Designing a binder for an anaerobic bacterium's DsbD domain, one trial at a time

Our target is the N-terminal domain of the thiol:disulfide interchange protein DsbD from Anaeromyxobacter sp. PSR-1.
Target sequence: MKAGAAGKLVISIVPVAGTHVHPQAPLKITLSATPGLTLSKDKLGHKDAVDPKAEGPRFEVPFTAAQAGAQEARAKVDFFICSDQWCVKQARDVSVPVKVE
Starting binder, a 90-residue minibinder: DNKRKALIEFLIFLAELMDELSNEELESYIKYEIDDDGTLIVTIYLISRVSPKVIKLMIKYTKLFKKNNGKFSEKDWKEFKKEVKELKKN

In silico complex, binder last:
């Protein structure tokens, strides 16, 4: 992508069959990026999900490519996944490379 | 539906205490797309996986919770914490 261009970071949680992301238990997404990417938000919760009917929430975060170079966005995602018989907390750090030209 | 809500709240409470054991990886996939407007869309798909050992423990204590008329006794609580610590050592 070119410097000054718009982008959108999407986070889509896909529960394993027979489970769902708990709609009220704590959900936290913490976003950060290298200086060359400007994220519109750095923290997301349940209210930021775009599809309330999905069993797994989806989040969309606009960003701008501010500087040329090898840039990176990072997401720390915490949520609870449940069945009728159990719940477990899920946590993941994901690094997303973005090359700006 | 109060009974189901109480069960789910209990399960979340147990899952929070087992947070140190929820170290199994989520599968993650990164997809890069360009939409019709030329916007770069970067999608992180997080596909949940859950350790069979953690599931087995949660099922055990869910059954105990139900057997105790929706309560988790002090003795049961102590035994749960002990089993969680033993799983962490392995």
């Amino acid at each position: 992508m070119k410097a000054g261009a718009a982008g959108k970071l999407v986070i889509s949680i896909v529960p394993v069959a027979g489970t769902h992301v708990h709609p009220q238990a704590p959900l936290k997404i913490t976003l950060s990026a290298t200086p060359g990417l400007t994220l519109s938000k750095d923290k997301l919760g349940h209210k930021d999900a775009v599809d309330p009917k999905a069993e797994g929430p989806r989040f969309e975060v606009p960003f701008t490519a501010a500087q040329a170079g090898a840039q990176e966005a990072r997401a720390k995602v915490d949520f609870f996944i449940c069945s009728d018989q159990w719940c477990v907390k899920q946590a993941r750090d994901v690094s997303v490379p973005v090359k700006v030209e | 539906d109060n009974k189901r809500k109480a069960l789910i709240e209990f399960l979340i409470f147990l899952a929070e205490l087992m947070d140190e054991l929820s170290n199994e990886e989520l599968e993650s996939y990164i997809k890069y797309e360009i939409d019709d407007d030329g916007t770069l869309i970067v999608t992180i798909y997080l596909i949940s996986r859950v350790s069979p050992k953690v599931i087995k423990l949660m099922i055990k204590y869910t059954k105990l919770f139900k057997k105790n008329n929706g309560k988790f006794s002090e003795k049961d609580w102590k035994e749960f914490k002990k089993e969680v610590k033993e799983l962490k050592k392995n």
Nothing here is measured: the structures are computed, and every effect I report rests on how a structure prediction model scores the interface.

Trial 1 combines three mutations: I8Q and M58F, in helices 1 and 2, and L46Y, in strand 2. Together they are predicted to diminish binding severely. Before the change, the binder's Ile8 touches the target's His22, Met58 rests on Trp86, and Leu46 lies against Ile13, Val77 and Arg92 while its backbone pairs with Ser12 and Val14. Afterwards the model cannot place the binder dependably. Tyrosine's bulk at 46 may be part of the problem, but the trial cannot separate the three. The starting design stands.

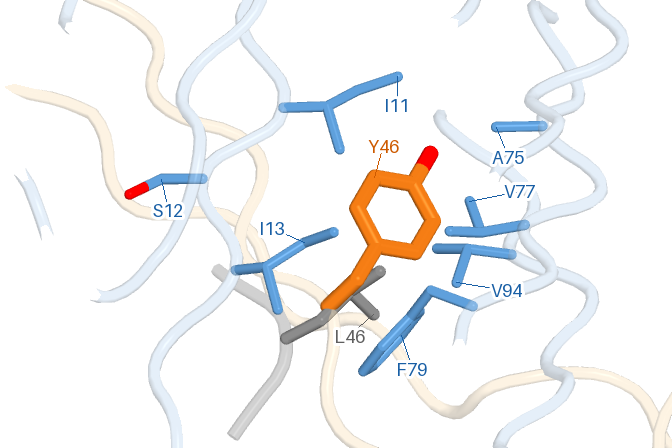
L46Y, with the old side chain in gray, the new one in orange and target residues including Ser12, Ile13, Val77 and Phe79 in blue, the variant laid onto the earlier design's pose. These views use one predicted model apiece and draw its polar contacts as dashes; only those that persist from model to model count as bonds in the text.

Trial 2 makes one mutation, L46I, at that same strand position. Predicted affinity rises. Ile46 keeps the backbone pairing with the target's Ser12 and Val14 and the contacts with Ile13 and Arg92, and it meets Phe79 instead of Val77. Nearby, the binder's Ser48 gains a hydrogen bond to Gln90, while Leu40 loses its backbone pairing with Ala6. A likely reason is that isoleucine, branched next to the backbone, suits a strand better than leucine does. L46I is carried forward.

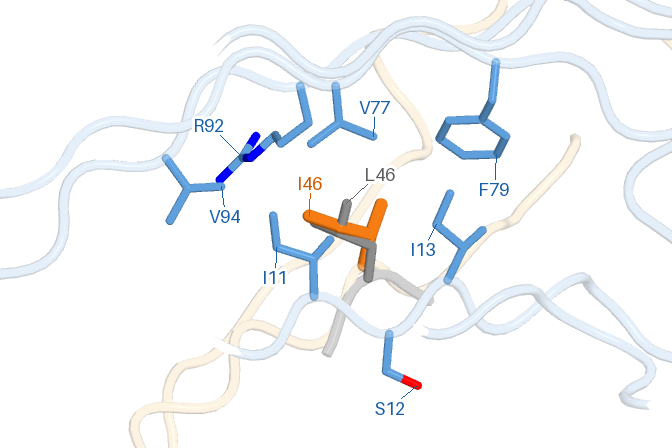
L46I beside the target's Ser12, Ile13, Phe79 and Arg92.

Trial 3 is R49P, in the loop after strand 2. The mutation is predicted to destabilize the complex badly. Arg49's backbone hydrogen-bonds to the target's Gln90; with proline there, no dependable placement comes back. Proline is rigid and has no backbone N–H, which probably upsets this stretch. The best design so far keeps Arg49.

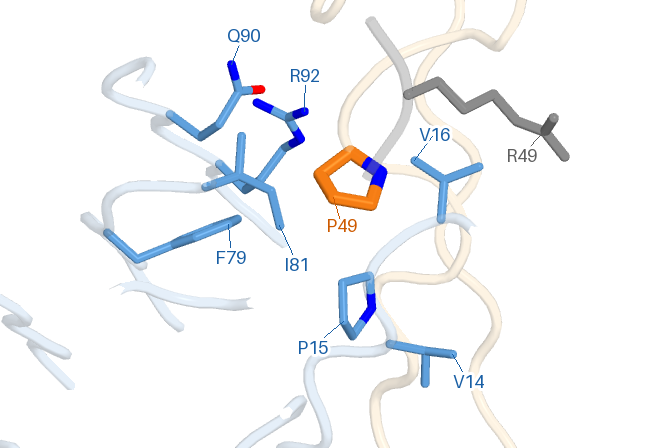
R49P near the target's Val14, Val16, Phe79 and Gln90.

Trial 4 brings I12Q and E16K in helix 1 together with S48T in the loop after strand 2. Predicted affinity falls steeply. In the best design so far, Ile12 sits on the target's Ala25 and Phe80, Glu16 also touches Phe80, and Ser48 pairs with Val14 through its backbone, bonds to Gln90 and touches Pro15 and Ile81. The new model gives no trustworthy arrangement. Putting polar glutamine against Ala25 and Phe80 may hurt, though the blame can't be divided. None of the three is kept.

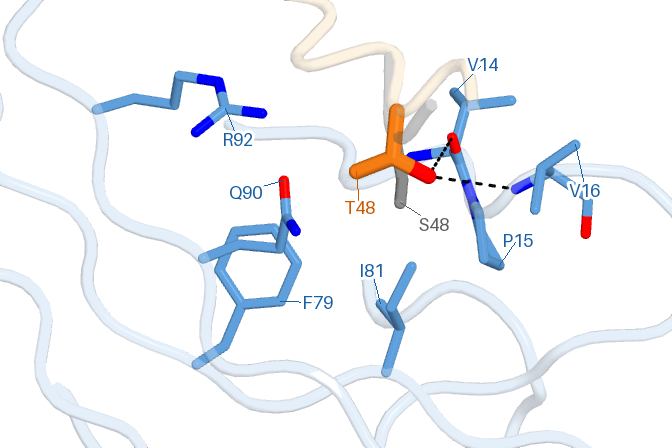
S48T near the target's Val14, Pro15, Ile81 and Gln90.

Trial 5 is Y45R, in strand 2. It is predicted to leave binding essentially unchanged. Tyr45 touches the target's Ser12, whereas Arg45 reaches Val14. Leu40 regains its pairing with Ala6, but Val42 loses Val96 and Ile46 loses Ile13. Arginine's long chain can perhaps replace one modest contact with another. The best design so far keeps Tyr45.

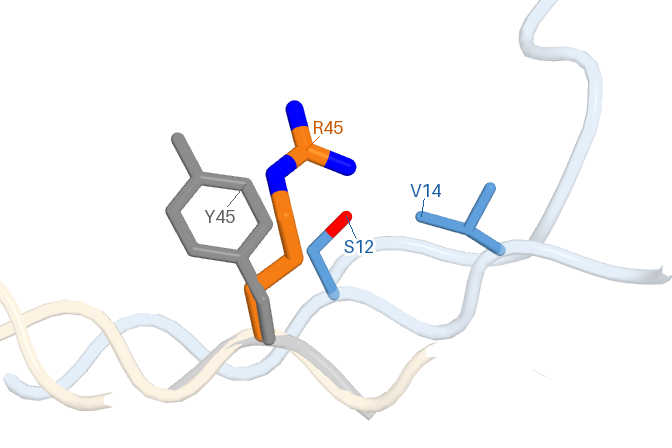
Y45R beside the target's Ser12 and Val14.

Trial 6 returns to strand 2 with I46A. This mutation is predicted to diminish binding. Ala46 still pairs with the target's Ser12 and Val14 and touches Ile13, but contact with Phe79 and Arg92 disappears. Ser28 also loses its hydrogen bond to Arg92, and a new salt bridge from Glu16 to Lys89 doesn't make up the difference. Alanine is probably just too small here. Ile46 stays.

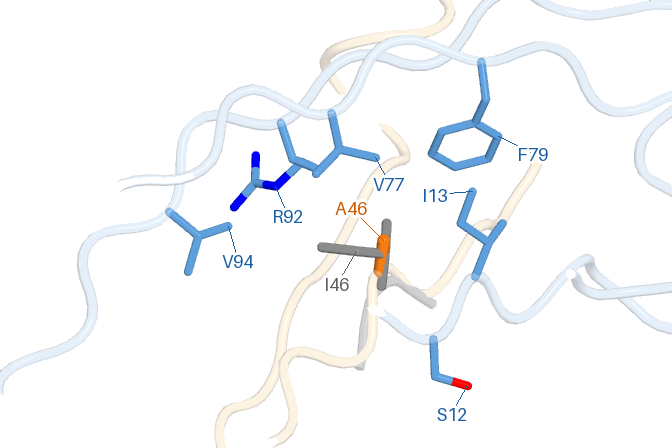
I46A beside the target's Ile13, Phe79 and Arg92.

Trial 7 tests S22M, in a loop, with L40V and I44L, both in strand 2. As a set, they are predicted to make no real difference. Ser22, which bonds to the backbone of the target's Lys89, gives way to a methionine with no lasting contact. Val40 still touches Met1 and pairs with Lys8, and pairs with Ala6 as well. Leu44 keeps its pairing with Val10 and Ser12 and its contacts with Ile11, Val94 and Val96, losing only Leu9. The two strand swaps exchange one greasy side chain for another, which may be why they pass quietly. The best design so far is unchanged.

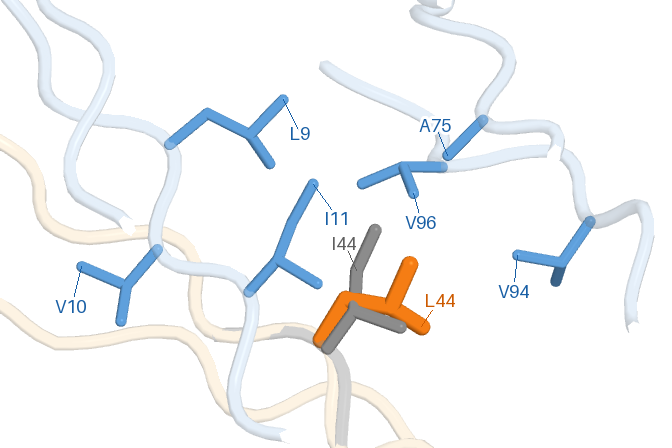
I44L among the target's Leu9, Ile11, Val94 and Val96.

Trial 8 is L11N, in helix 1. The complex is predicted to be destabilized. Leu11 lies against the target's Gln85, Trp86 and Cys87; Asn11 only grazes them. Asparagine is shorter and more polar, so it likely covers this patch poorly. Leu11 remains.

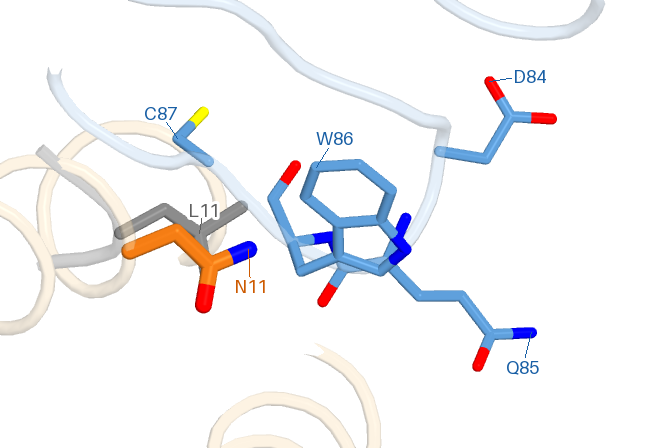
L11N beside the target's Asp84, Gln85, Trp86 and Cys87.

Trial 9 is I55Q, in helix 2. It is predicted to boost binding. Both side chains rest on the target's Trp86, so the direct contact doesn't explain the gain. The whole pose shifts, though: Glu24's backbone now bonds to Gln90, Glu25 touches Arg92 and Leu26 meets Ile81, while Tyr32 gives up a hydrogen bond to the backbone of Pro97. Glutamine can at least offer both a chain to pack and a polar end. I55Q joins L46I in the best design so far.

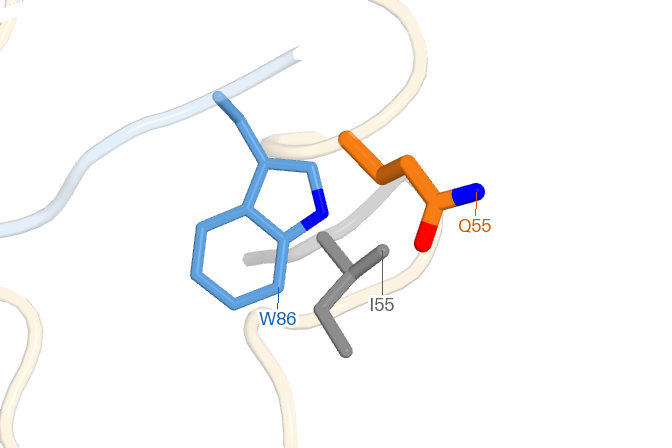
I55Q beside the target's Trp86.

Trial 10 puts L11K and E16Q, in helix 1, alongside Y45R, in strand 2. The trio is predicted to stabilize the complex. Lys11 still packs on the target's Trp86 and Cys87, and now its side chain hydrogen-bonds to the backbone of Ser83 and Asp84. Gln16 stays on Phe80, as Glu16 did, and Arg45 touches Val14, as Tyr45 did. Elsewhere, Asp19 forms a salt bridge with Lys89. Lysine's length may let it pack and bond at once, but no trial isolates it. All three mutations are carried forward.

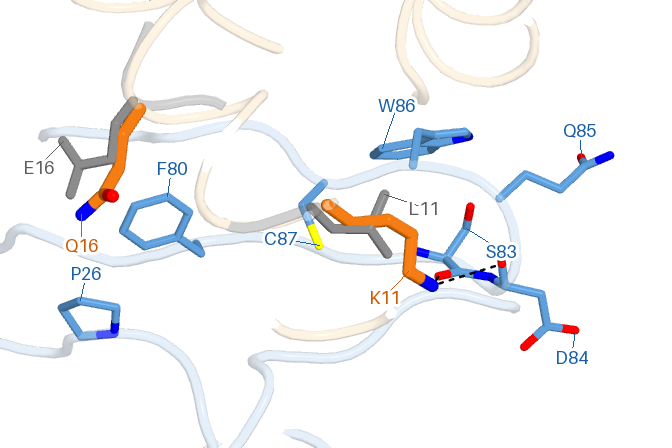
L11K and E16Q near the target's Phe80, Ser83, Asp84, Trp86 and Cys87.

Trial 11 combines E24K, in a loop, with I30L in strand 1 and R45Q in strand 2. Predicted affinity drops a long way. Lys24 loses the backbone bond to the target's Gln90, Leu30 trades Val94 for Val96, and Gln45 still touches Val14. The pose shifts and the salt bridge between Asp19 and Lys89 is lost. One possible factor is a new positive charge at 24 in a region that already holds the target's Lys89 and Arg92. The best design so far stands.

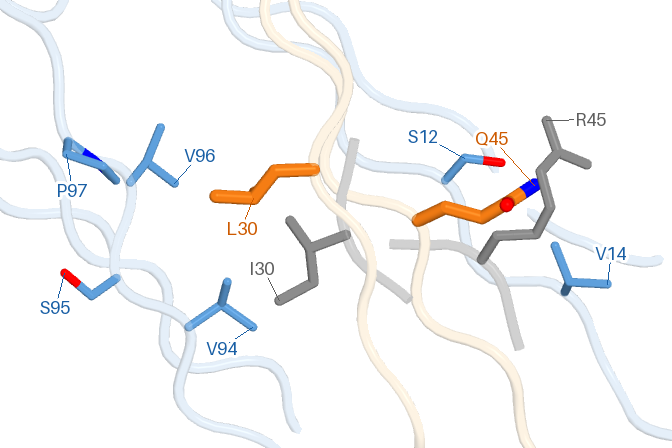
I30L and R45Q near the target's Val14, Val94 and Val96, the old binder laid onto the new pose.

Trial 12 is Y32I, in strand 1. By itself it is predicted to diminish binding greatly. Oddly, both Tyr32 and Ile32 touch the target's Val96. The visible losses are in the neighboring loop, where Glu24 and Leu26 drop backbone bonds to Gln90 and Glu25 leaves Arg92. Losing tyrosine's aromatic ring may matter, but the contacts don't show how. Tyr32 stays.

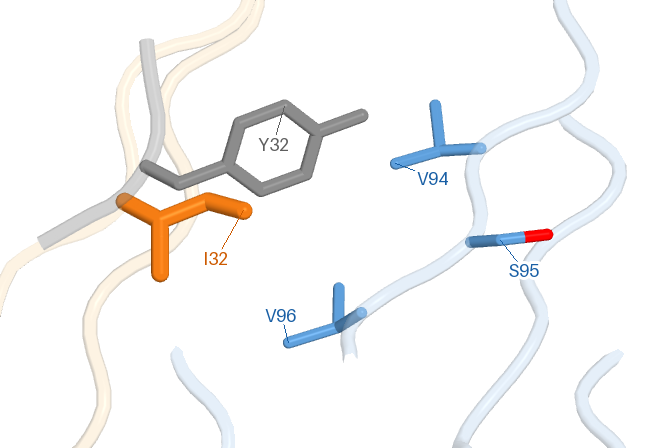
Y32I beside the target's Val94, Ser95 and Val96.

Trial 13 tests E25N, in a loop, with L40K and R45K in strand 2. The combination is predicted to destabilize the complex severely. Leu40 sits among the target's Leu9, Phe63, Val96 and Val98; Lys40 touches Met1 instead and loses its pairing with Val10. Asn25 gives up Arg92 for a faint touch on Gln90, while Lys45 holds on to Val14. A charged lysine is a poor match for Leu40's greasy surroundings, which is probably one cause among several. Nothing is kept.

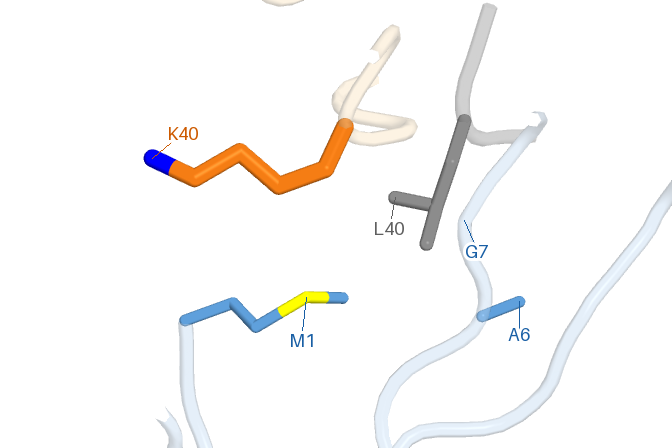
L40K near the target's Met1, Ala6 and Gly7, the old binder laid onto the new pose.

Trial 14 joins Y32E in strand 1, D37R in a loop and V50P in the loop before helix 2. Predicted affinity falls. Glu32 makes only glancing contact around the target's Val96, where Tyr32 packs firmly. Residue 37 stays at the margin, near Ala6, and Pro50 still rests on Trp86 and Val88. As in Y32I, the aromatic ring is gone, which may contribute here too. The best design so far is unchanged.

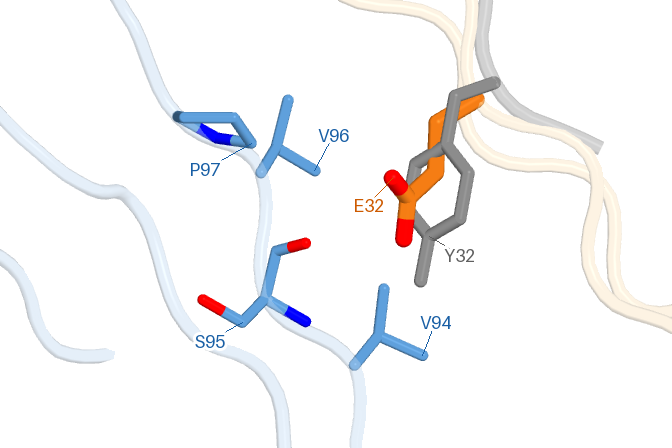
Y32E beside the target's Val94, Ser95, Val96 and Pro97.

Trial 15 is D19L, in helix 1. It is predicted to diminish binding drastically. Asp19 forms a salt bridge with the target's Lys89; with leucine, the model loses any secure placement of the binder. Leucine has no charge to offer that lysine, a plausible reason for the fall. Asp19 stays.

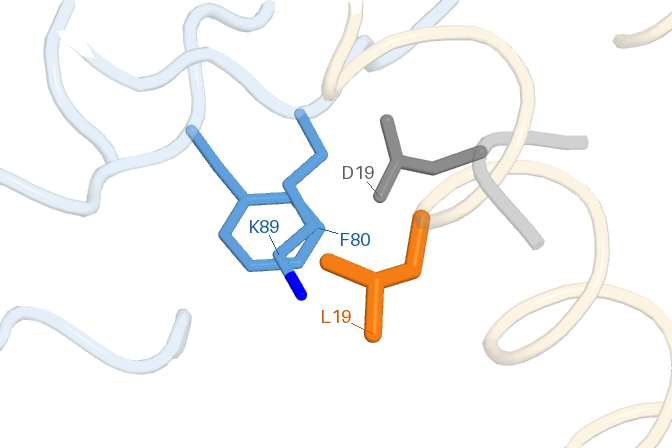
D19L near the target's Phe80 and Lys89, the variant laid onto the earlier design's pose.

Trial 16 sets E24S and L26F, in a loop, beside L40F, in strand 2. Together they are predicted to destabilize the complex strongly. Ser24 loses the backbone bond to the target's Gln90. Phe26 keeps only Arg92, without Leu26's backbone bonds or its contacts with Ile81 and Val88. Phe40 moves from the Leu9 and Phe63 surroundings to Met1. Phenylalanine's bulk may not fit where leucine does, though the three effects can't be separated. None is adopted.

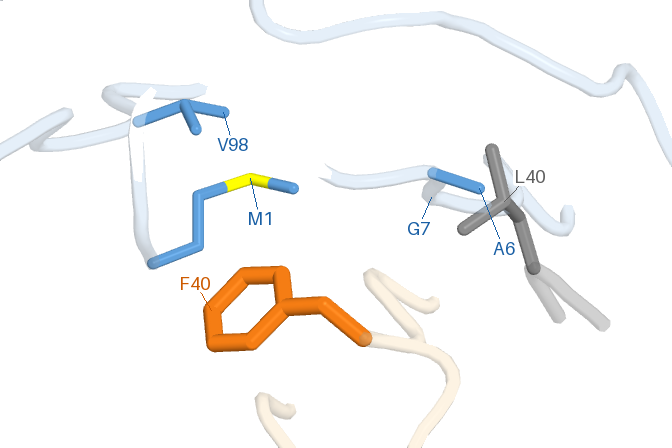
L40F near the target's Met1, Ala6, Gly7 and Val98, the old binder laid onto the new pose.

That leaves the design from trial 10 as the overall best, carrying L11K, E16Q, Y45R, L46I and I55Q. Its predicted affinity is far above that of the starting design.
Final binder sequence: DNKRKALIEFKIFLAQLMDELSNEELESYIKYEIDDDGTLIVTIRIISRVSPKVQKLMIKYTKLFKKNNGKFSEKDWKEFKKEVKELKKN

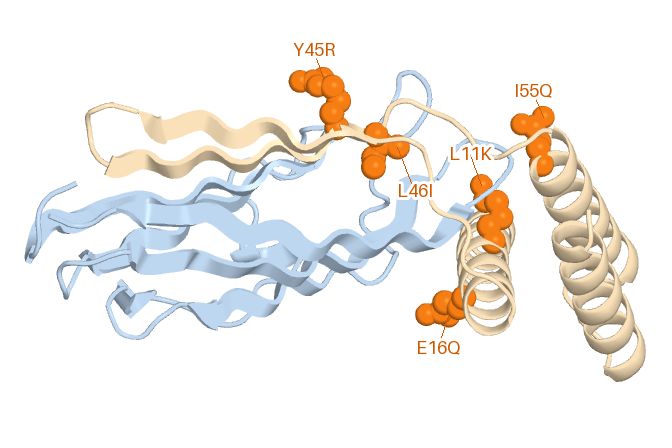
The whole final complex, with the target in pale blue, the binder in pale orange and the side chains that differ from the start as orange spheres.

So what does this target want from a binder? The predictions favor a strand that pairs with the target's backbone from Lys8 to Val16, with greasy side chains at 40, 44 and 46. At 46, isoleucine does better than leucine or alanine. At 40, leucine works and valine seems tolerated, while lysine and phenylalanine appear only in groups that fail badly. Position 45 accepts tyrosine or arginine equally.

Around Trp86, the predictions favor side chains with reach: glutamine at 55, and at 11 leucine or, probably, lysine, but not short asparagine. Near Lys89, they favor keeping the negative charge of Asp19. Tyr32 is also worth keeping, even though its contacts don't fully say why, and so, more tentatively, is the loop from Glu24 to Leu26, which reaches Gln90 and Arg92. What they warn against most clearly is proline at 49, along with the loss of Asp19 or Tyr32.